# Fitting an antibody to bacterial ribosomal protein uS17

This site on uS17, a protein of the small ribosomal subunit, poses a mixed chemical problem. Its strands carry small hydrophobic side chains among lysines and arginines, so an antibody Fv must cover nonpolar surface while accommodating positive charge. All structures and outcomes here are predicted; none is measured.

Target: MSKIMSDTTNPEATPERNLRKSREGVVVSNKMNKTIVIAIVERIRHQKYEKFITRTKKLYAHDETNSAQIGDRVRVMETRPLSKLKRWRVIEILERAK

Starting Fv: VH: EVQLVESGGGLVQPGGSLRLSCAASGYTLTEQELHWVRQAPGKGLEWVGMIDPKDGYTRFNPNFKDRFTISADTSKNTAYLQMNSLRAEDTAVYYCATLGIITQALDYWGQGTLVTVSS VL: DIQMTQSPSSLSASVGDRVTITCKSSQSIINSETGIDYLAWYQQKPGKAPKLLIYWADILQSGVPSRFSGSGSGTDFTLTISSLQPEDFATYYCQQKNDFSMTFGQGTKVEIK

Structure prediction before any mutation:
Amino acid sequence: MSKIMSDTTNPEATPERNLRKSREGVVVSNKMNKTIVIAIVERIRHQKYEKFITRTKKLYAHDETNSAQIGDRVRVMETRPLSKLKRWRVIEILERAK
Amino acid sequence: EVQLVESGGGLVQPGGSLRLSCAASGYTLTEQELHWVRQAPGKGLEWVGMIDPKDGYTRFNPNFKDRFTISADTSKNTAYLQMNSLRAEDTAVYYCATLGIITQALDYWGQGTLVTVSS
Amino acid sequence: DIQMTQSPSSLSASVGDRVTITCKSSQSIINSETGIDYLAWYQQKPGKAPKLLIYWADILQSGVPSRFSGSGSGTDFTLTISSLQPEDFATYYCQQKNDFSMTFGQGTKVEIK
């Protein structure tokens, strides 16, 4: 096997080159079938006060197995629209609610 | 657990001053905004104002016309409501409460302290 | 400033009844950046501090029984108790928040019987 500068590990396993958007947040509702609501907490600069404030947003995400529980920290990935509001899916439960 | 304990209420004459304390435990005061809400006897809830203890930024209900100030001592994990030029209509139970980061609502409240302004 | 008007001011109902309380804002309270109505509902029993029930108009606070629900958007909001229990005797307040202030409704007293 020749030595190539870019050491190819497995050409058949070429990873997805277009990164989908991902977000992390906390589950605030799981009462809908296969749908969770998550809170995304961000620090932003408030334009009028010239200070950082906390801004809290929501996303609707698909949870195929209904496995996410209120208070869980999850990672979601952008997906094709599954409904009018649901454009994300759960890919990982990062931390269970305490 | 998060706990807020108000103190410093009592009877005061019109024109007098009073300082209320809100002692926080179970969290660090700089983590969340701290709000004051009052309730006159038999009446509804009225927002008084808030402090962001991280930088000392405050906002007030304009109905109080600079008679009240809010401060925090982060070394004591305590916020304060200073009330000056008190009037009979300031008679109320005064609550402190935290603004929940996720909820953006008042999720933890103290028990309240009664202020009575009477001649 | 934003005014919040509740109705009714009081009501009387039996255990097991469905109870509906409305709250109207003088102008839309949707945050234009997030699309969220920062509208909360509180329960207050005599001699006690208020307790948060609902936030974001329709999200149930942790530890609150599922018979409580919220709905609405913009200017018109509703708190519903699906099957009234004896412990639900209380006064209920709606409250809006924007970046500058908070405003409470005047309250709705719910009496059992």
């Amino acid at each position: 096997m020749s030595k190539i500068m870019s050491d190819t590990t497995n050409p058949e396993a070429t990873p997805e080159r277009n990164l989908r958007k991902s977000r992390e947040g906390v589950v605030v509702s799981n009462k809908m079938n296969k749908t969770i609501v998550i809170a995304i907490v961000e620090r932003i600069r408030h334009q009028k006060y010239e200070k950082f404030i906390t801004r809290t947003k929501k996303l609707y995400a698909h949870d195929e197995t209904n496995s996410a529980q209120i208070g869980d920290r999850v990672r979601v990935m952008e997906t094709r629209p599954l409904s009018k509001l649901k454009r994300w899916r759960v890919i990982e439960i990062l931390e269970r609610a305490k | 657990e998060v706990q807020l304990v108000e103190s410093g209420g009592g009877l005061v004459q019109p024109g007098g001053s009073l300082r209320l304390s809100c002692a926080a435990s179970g969290y660090t005061l700089t983590e969340q905004e701290l709000h004051w809400v009052r309730q006159a006897p038999g009446k509804g809830l009225e927002w008084v104002g808030m402090i962001d203890p991280k930088d000392g930024y405050t906002r007030f209900n304009p109905n109080f016309k600079d008679r009240f100030t809010i401060s925090a001592d982060t070394s004591k994990n305590t916020a304060y409501l200073q009330m000056n030029s008190l009037r009979a209509e300031d008679t109320a139970v005064y609550y402190c409460a935290t603004l929940g980061i996720i909820t953006q609502a008042l999720d933890y409240w103290g028990q309240g302290t009664l202020v009575t302004v009477s001649s | 400033d934003i005014q919040m008007t509740q109705s009714p001011s009081s009501l009387s109902a039996s255990v097991g009844d469905r109870v509906t309380i409305t709250c109207k804002s003088s102008q839309s309270i949707i945050n234009s950046e997030t699309g969220i109505d920062y509208l909360a509902w509180y329960q207050q029993k005599p001699g006690k501090a208020p307790k948060l029930l609902i936030y974001w108009a329709d999200i149930l606070q942790s530890g609150v029984p599922s018979r409580f629900s919220g709905s609405g958007s913009g200017t018109d909001f509703t708190l519903t108790i699906s099957s009234l229990q004896p412990e639900d005797f209380a006064t209920y307040y709606c409250q809006q928040k924007n970046d500058f202030s908070m405003t409470f409704g005047q309250g709705t007293k719910v009496e059992i019987k």

Numbering is sequential along each chain. Antibody residues are marked heavy or light, and each trial modifies the baseline, the best design so far.

## Trial 1

Heavy Asp55Asn neutralizes a CDR-H2 salt bridge partner of target Lys51, while light Phe100Met replaces a CDR-L3 ring lying against target Lys48 and Tyr49. The variant is predicted to bind worse than the baseline. Met100 retains Tyr49, but Lys51 loses its pairing with heavy Asp55 and Asp52, a plausible cost.

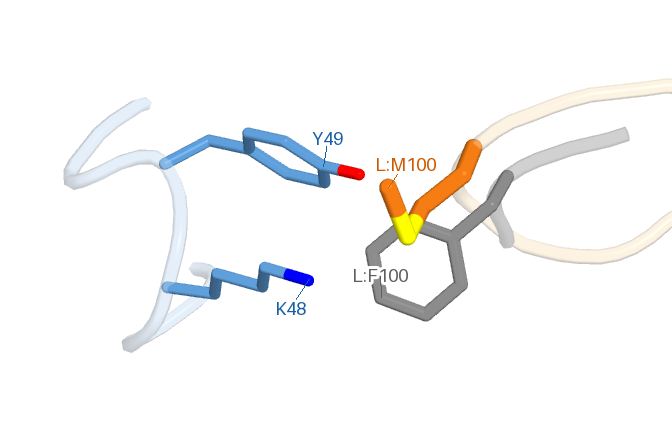
Light Phe100Met near target Lys48 and Tyr49, with the old side chain gray, the new orange and target residues blue. Only one of the repeated predictions is pictured each time, with dashes for its possible hydrogen bonds; the text goes by what most predictions agree on, which may be fewer bonds.

## Trial 2

Light Ile59Val shortens a CDR-L2 contact with target Val28. Light Asp99Asn alters a residue that hydrogen-bonds to target His46 and pairs with Arg55. Computationally, the pair compares unfavorably with the baseline. Val59 still reaches Val28 but Asn99 disengages, suggesting that the carboxylate matters.

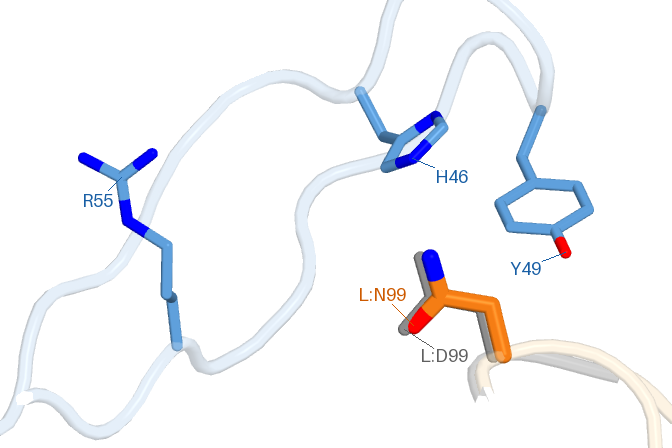
Light Asp99Asn with target His46, Tyr49 and Arg55.

## Trial 3

Light Glu33Trp replaces a CDR-L1 salt bridge partner of target Arg55, light Tyr55Asn a framework residue grazing target Val28, and light Phe100Leu the ring beside target Tyr49. Predicted affinity falls sharply. No reliable bound arrangement emerges, so the cause remains unclear.

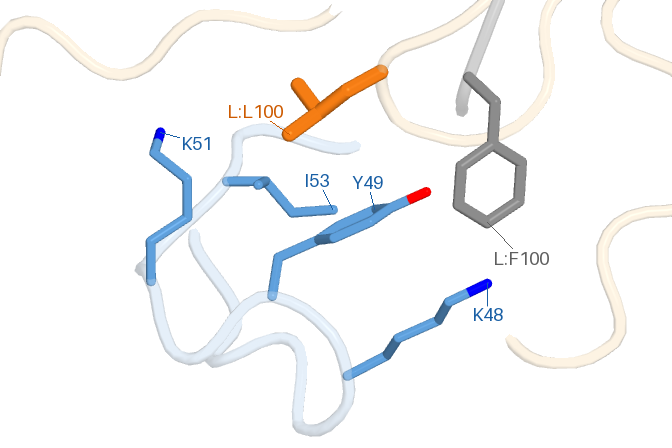
Light Phe100Leu with target Lys48, Tyr49, Lys51 and Ile53.

## Trial 4

Heavy Ile101His changes a CDR-H3 residue touching target Val41 and hydrogen-bonding through its backbone to Thr56. With it come light Glu33Trp, opposite target Arg55, and light Ile36Asp, against target Lys57 and Lys58. These replacements are expected to weaken the complex. Trp33 gains target Ile44 and Asp36 bonds to the Lys58 backbone, but this apparently cannot offset losing the Val41 contact, the Glu33 salt bridge and light Asp99's hydrogen bond.

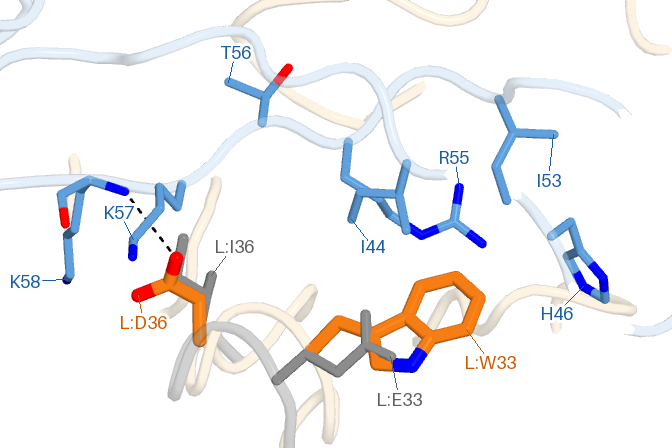
Light Ile36Asp and Glu33Trp with target Ile44, Arg55, Lys57 and Lys58.

## Trial 5

Light Thr34Asp puts an acid where threonine rests on target Arg55 and Lys57; light Phe100Lys puts a base at the Tyr49 contact. This form performs far worse than the baseline in prediction, with no dependable binding geometry. A lysine may be unwelcome on so basic a surface.

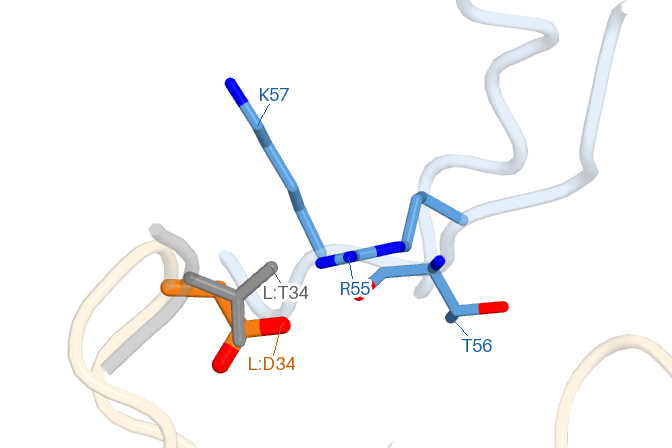
Light Thr34Asp with target Arg55, Thr56 and Lys57.

## Trial 6

Light Glu33Tyr exchanges the acid paired with target Arg55 for a ring, and light Phe100Val shrinks the side chain on target Lys48 and Tyr49. Predicted binding is worse than the baseline's. Tyr33 lies along target Ile44, Arg55 and Lys57, but Tyr49 slips from heavy Tyr57 and scarcely meets Val100. The new packing seems insufficient compensation.

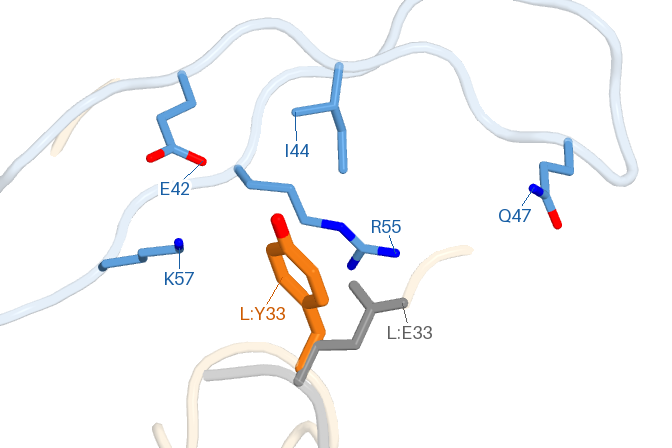
Light Glu33Tyr with target Ile44, Arg55 and Lys57.

## Trial 7

Heavy Gln104Arg lengthens a residue skimming target Thr56, while light Ile59Ala and Phe100Val trim those on target Val28 and Tyr49. The computed comparison with the baseline is unfavorable. Arg104 reaches target Thr54 and Thr56, but both shortened residues lose contact, probably sacrificing useful hydrophobic packing.

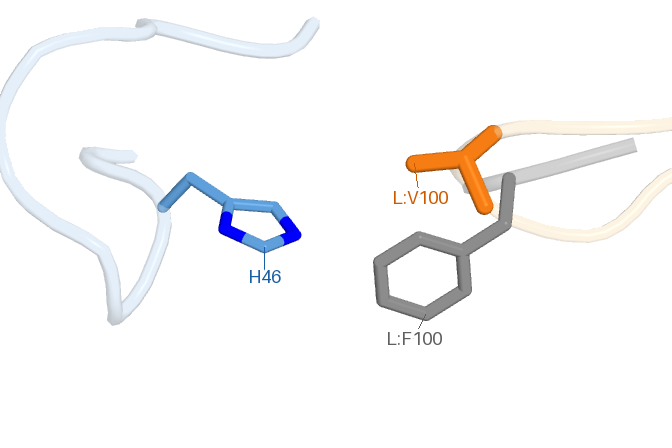
Light Phe100Val near target His46, with the old binder superimposed on the new pose.

## Trial 8

Heavy Gln32Glu changes a CDR-H1 residue with no persistent contact; heavy Tyr57Val removes a ring resting on target Tyr49 and Lys51. The variant shows a predicted loss of affinity. Glu32 stays uninvolved and Val57 only brushes Lys51, making the missing ring the likelier cause.

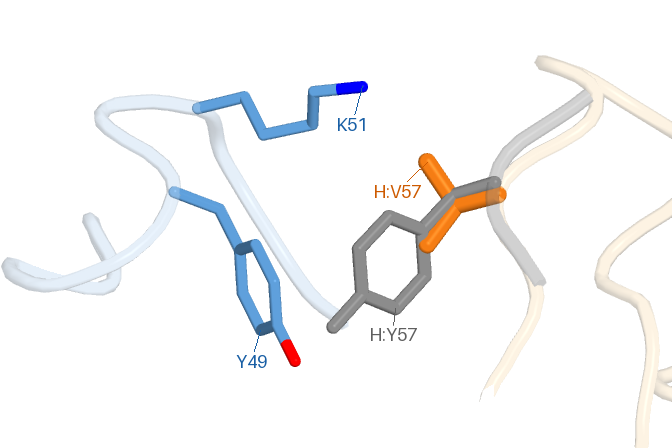
Heavy Tyr57Val with target Tyr49 and Lys51.

## Trial 9

Heavy Asp52Phe replaces an acid paired with target Lys51, and light Phe100Glu the ring on target Lys48 and Tyr49. The complex is expected to weaken greatly, and its geometry is uncertain. Disturbing charge pairing and packing around the same target segment may be too much.

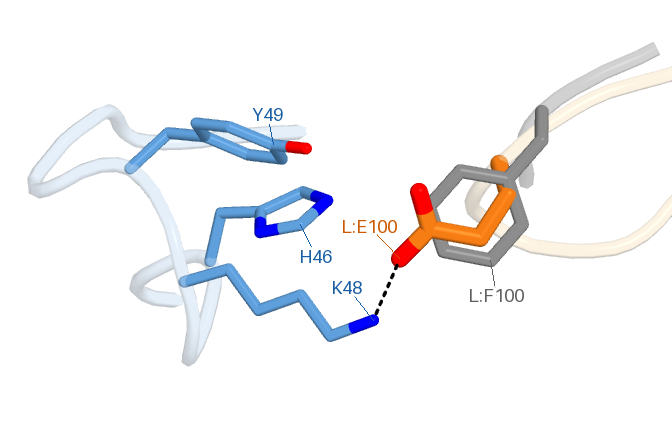
Light Phe100Glu with target His46, Lys48 and Tyr49.

## Trial 10

Heavy Leu29Ile alters a CDR-H1 residue without stable target contact, and heavy Tyr57Phe removes the hydroxyl from the ring on target Tyr49 and Lys51. This form is predicted to outperform the baseline, and both replacements are carried forward.

Phe57 keeps its partners, heavy Arg59 gains a hydrogen bond to Tyr49, and heavy Asp52 packs against Lys51. Light Phe100 leaves target Lys48 and gains Ile53. The region may fit more snugly, though neither replacement can be credited alone.

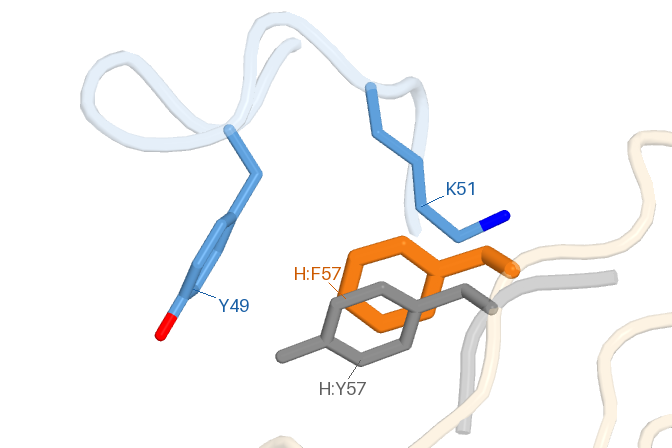
Heavy Tyr57Phe with target Tyr49 and Lys51.

## Trial 11

Heavy Phe57Val removes the ring on target Tyr49 and Lys51, and light Thr34Asp adds charge at the contact with target Arg55 and Lys57. The variant is predicted to bind far worse than the baseline. It finds no trustworthy placement, perhaps because separate parts of the interface are disturbed together.

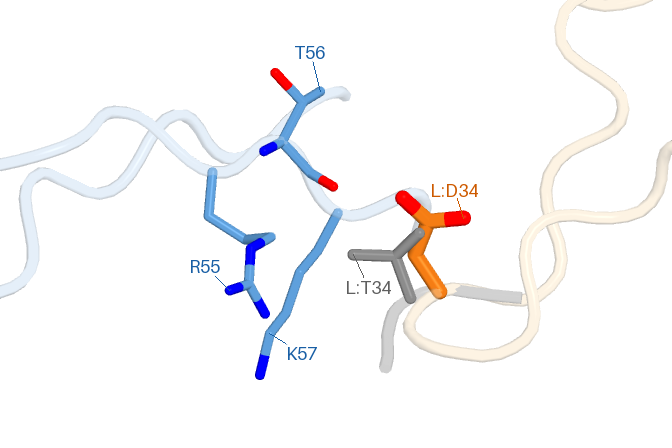
Light Thr34Asp with target Arg55, Thr56 and Lys57.

## Trial 12

Heavy Asp55Glu extends the acid paired with target Lys51; light Glu33Gly deletes the one paired with target Arg55. Computationally, binding compares unfavorably with the baseline. Glu55 switches its salt bridge to target Arg43, and Gly33 makes only glancing contact. Acids here may need the right reach as well as charge.

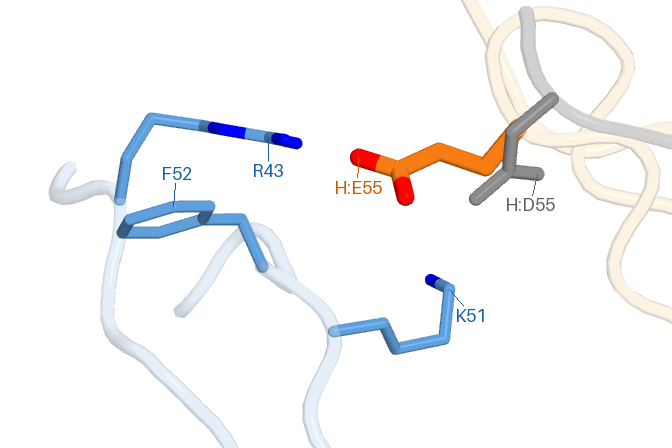
Heavy Asp55Glu with target Arg43, Lys51 and Phe52.

## Trial 13

Light Tyr38Phe removes a hydroxyl from a CDR-L1 residue hydrogen-bonded to the target Thr56 backbone. Light Phe100Glu replaces the ring now among target His46, Tyr49, Lys51 and Ile53. Predicted affinity drops steeply, and no convincing complex forms. Glutamate may suit this partly nonpolar pocket poorly.

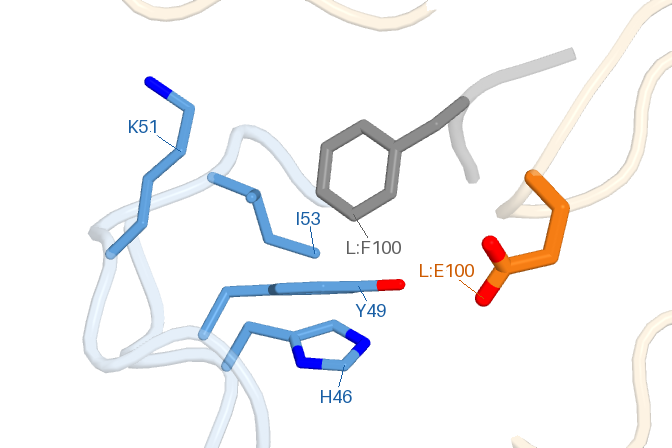
Light Phe100Glu with target His46, Tyr49, Lys51 and Ile53, the variant superimposed on the earlier design's pose.

## Trial 14

Heavy Phe57Val and light Phe100Tyr change the rings flanking target Tyr49, while light Ile36Asp changes the contact with target Lys57 and Lys58. The combination is expected to weaken the complex. Asp36 again bonds to the Lys58 backbone, but Val57 withdraws and Tyr100 shifts to target Lys48. Uncovering Tyr49 probably outweighs the gain.

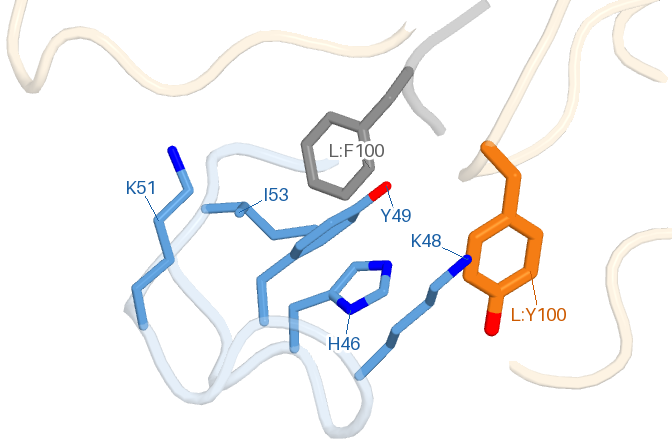
Light Phe100Tyr with target His46, Lys48, Tyr49, Lys51 and Ile53.

## Trial 15

Heavy Asp52Thr removes an acid paired with target Lys51, heavy Ile102Phe enlarges the CDR-H3 contact with target Val26 and Ala39, and light Tyr38Glu replaces the hydrogen bond donor to target Thr56. Modelled performance is far below the baseline. Phe102 adds target Val28, but Thr52 and Glu38 lose their predecessors' polar interactions, which may contribute.

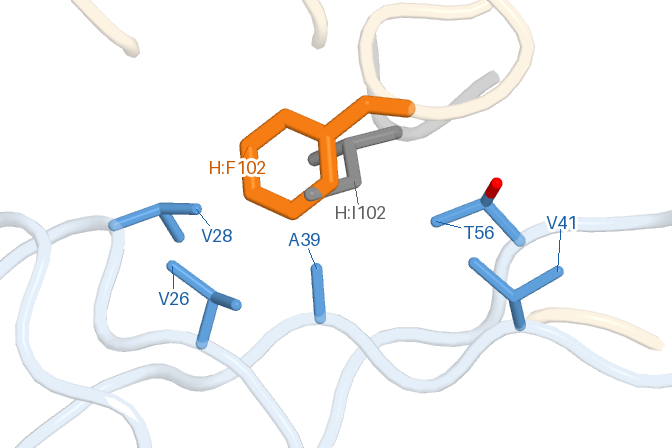
Heavy Ile102Phe with target Val26, Val28 and Ala39.

## Trial 16

Light Glu33Asp shortens the acid paired with target Arg55, and light Thr34Asp adds another where threonine touches Arg55 and Lys57. The variant is predicted to bind worse than the baseline, although both aspartates pair with Arg55. The contacts offer no clear explanation; crowding adjacent charges may be costly.

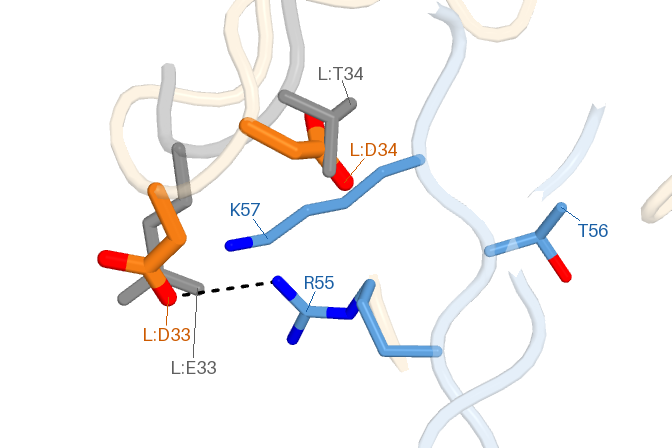
Light Thr34Asp and Glu33Asp with target Arg55, Thr56 and Lys57.

## Trial 17

Heavy Phe57Val and light Phe100Asn replace the rings on either side of target Tyr49. The computed comparison with the baseline is strongly unfavorable. Val57 hardly reaches target Lys51 and Asn100 holds no lasting contact, again suggesting that this region needs aromatic cover.

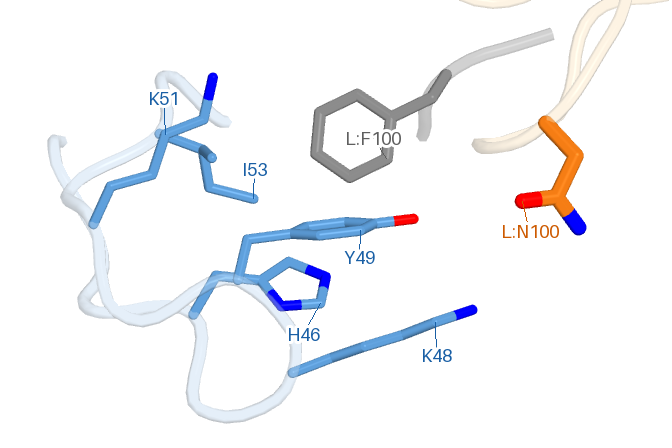
Light Phe100Asn with target His46, Tyr49, Lys51 and Ile53.

## Trial 18

Heavy Arg59Lys changes a residue hydrogen-bonded to target Tyr49, light Tyr38Gly removes the side chain bonded to the target Thr56 backbone, and light Tyr55Trp enlarges the ring grazing target Val28. The variant shows a predicted gain in affinity and becomes the baseline.

Lys59 preserves the hydrogen bond, and Trp55 takes over Val28 from light Ile59. Gly38 makes no steady contact, but light Thr34 and Ile36 now reach Thr56, and Thr34 forms a backbone-to-backbone hydrogen bond with target Lys58. Removing the tyrosine may let CDR-L1 settle closer, although the replacements are not tested separately.

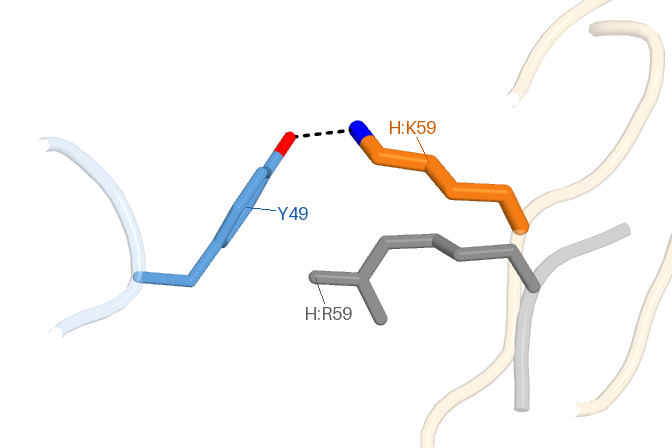
Heavy Arg59Lys with target Tyr49.

## The resulting design

The best design carries heavy Leu29Ile, Tyr57Phe and Arg59Lys with light Tyr38Gly and Tyr55Trp. It is predicted to bind far better than the starting Fv, with a confidently modelled interface.

Final Fv: VH: EVQLVESGGGLVQPGGSLRLSCAASGYTITEQELHWVRQAPGKGLEWVGMIDPKDGFTKFNPNFKDRFTISADTSKNTAYLQMNSLRAEDTAVYYCATLGIITQALDYWGQGTLVTVSS VL: DIQMTQSPSSLSASVGDRVTITCKSSQSIINSETGIDGLAWYQQKPGKAPKLLIWWADILQSGVPSRFSGSGSGTDFTLTISSLQPEDFATYYCQQKNDFSMTFGQGTKVEIK

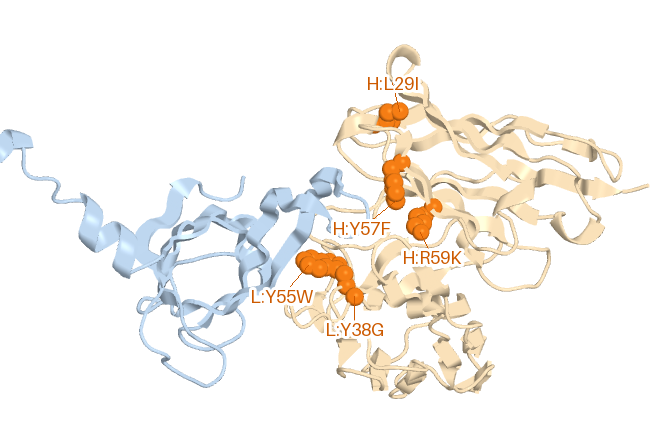
The final complex, with the target pale blue, the binder pale orange and changed side chains as orange spheres.

## What this target wants

The predictions favor phenylalanines at heavy 57 and light 100 around target Tyr49, with a hydrogen bond from heavy Lys59. They favor hydrophobic cover on the strands: heavy Ile101 on target Val41, heavy Ile102 on Val26 and Ala39, and light Trp55 and Trp56 on Val28. Light Thr34 and Ile36 follow target Thr56 to Lys58, possibly helped by glycine at light 38.

Acids are favored at particular places: heavy Asp55 facing target Lys51, light Glu33 facing Arg55, and light Asp99 facing His46. The predictions argue against removing these or heavy Asp52, shrinking the rings around Tyr49, or adding acids at light 34, 36 or 100 merely because the target is basic. Since every trial combines replacements, each preference remains an inference.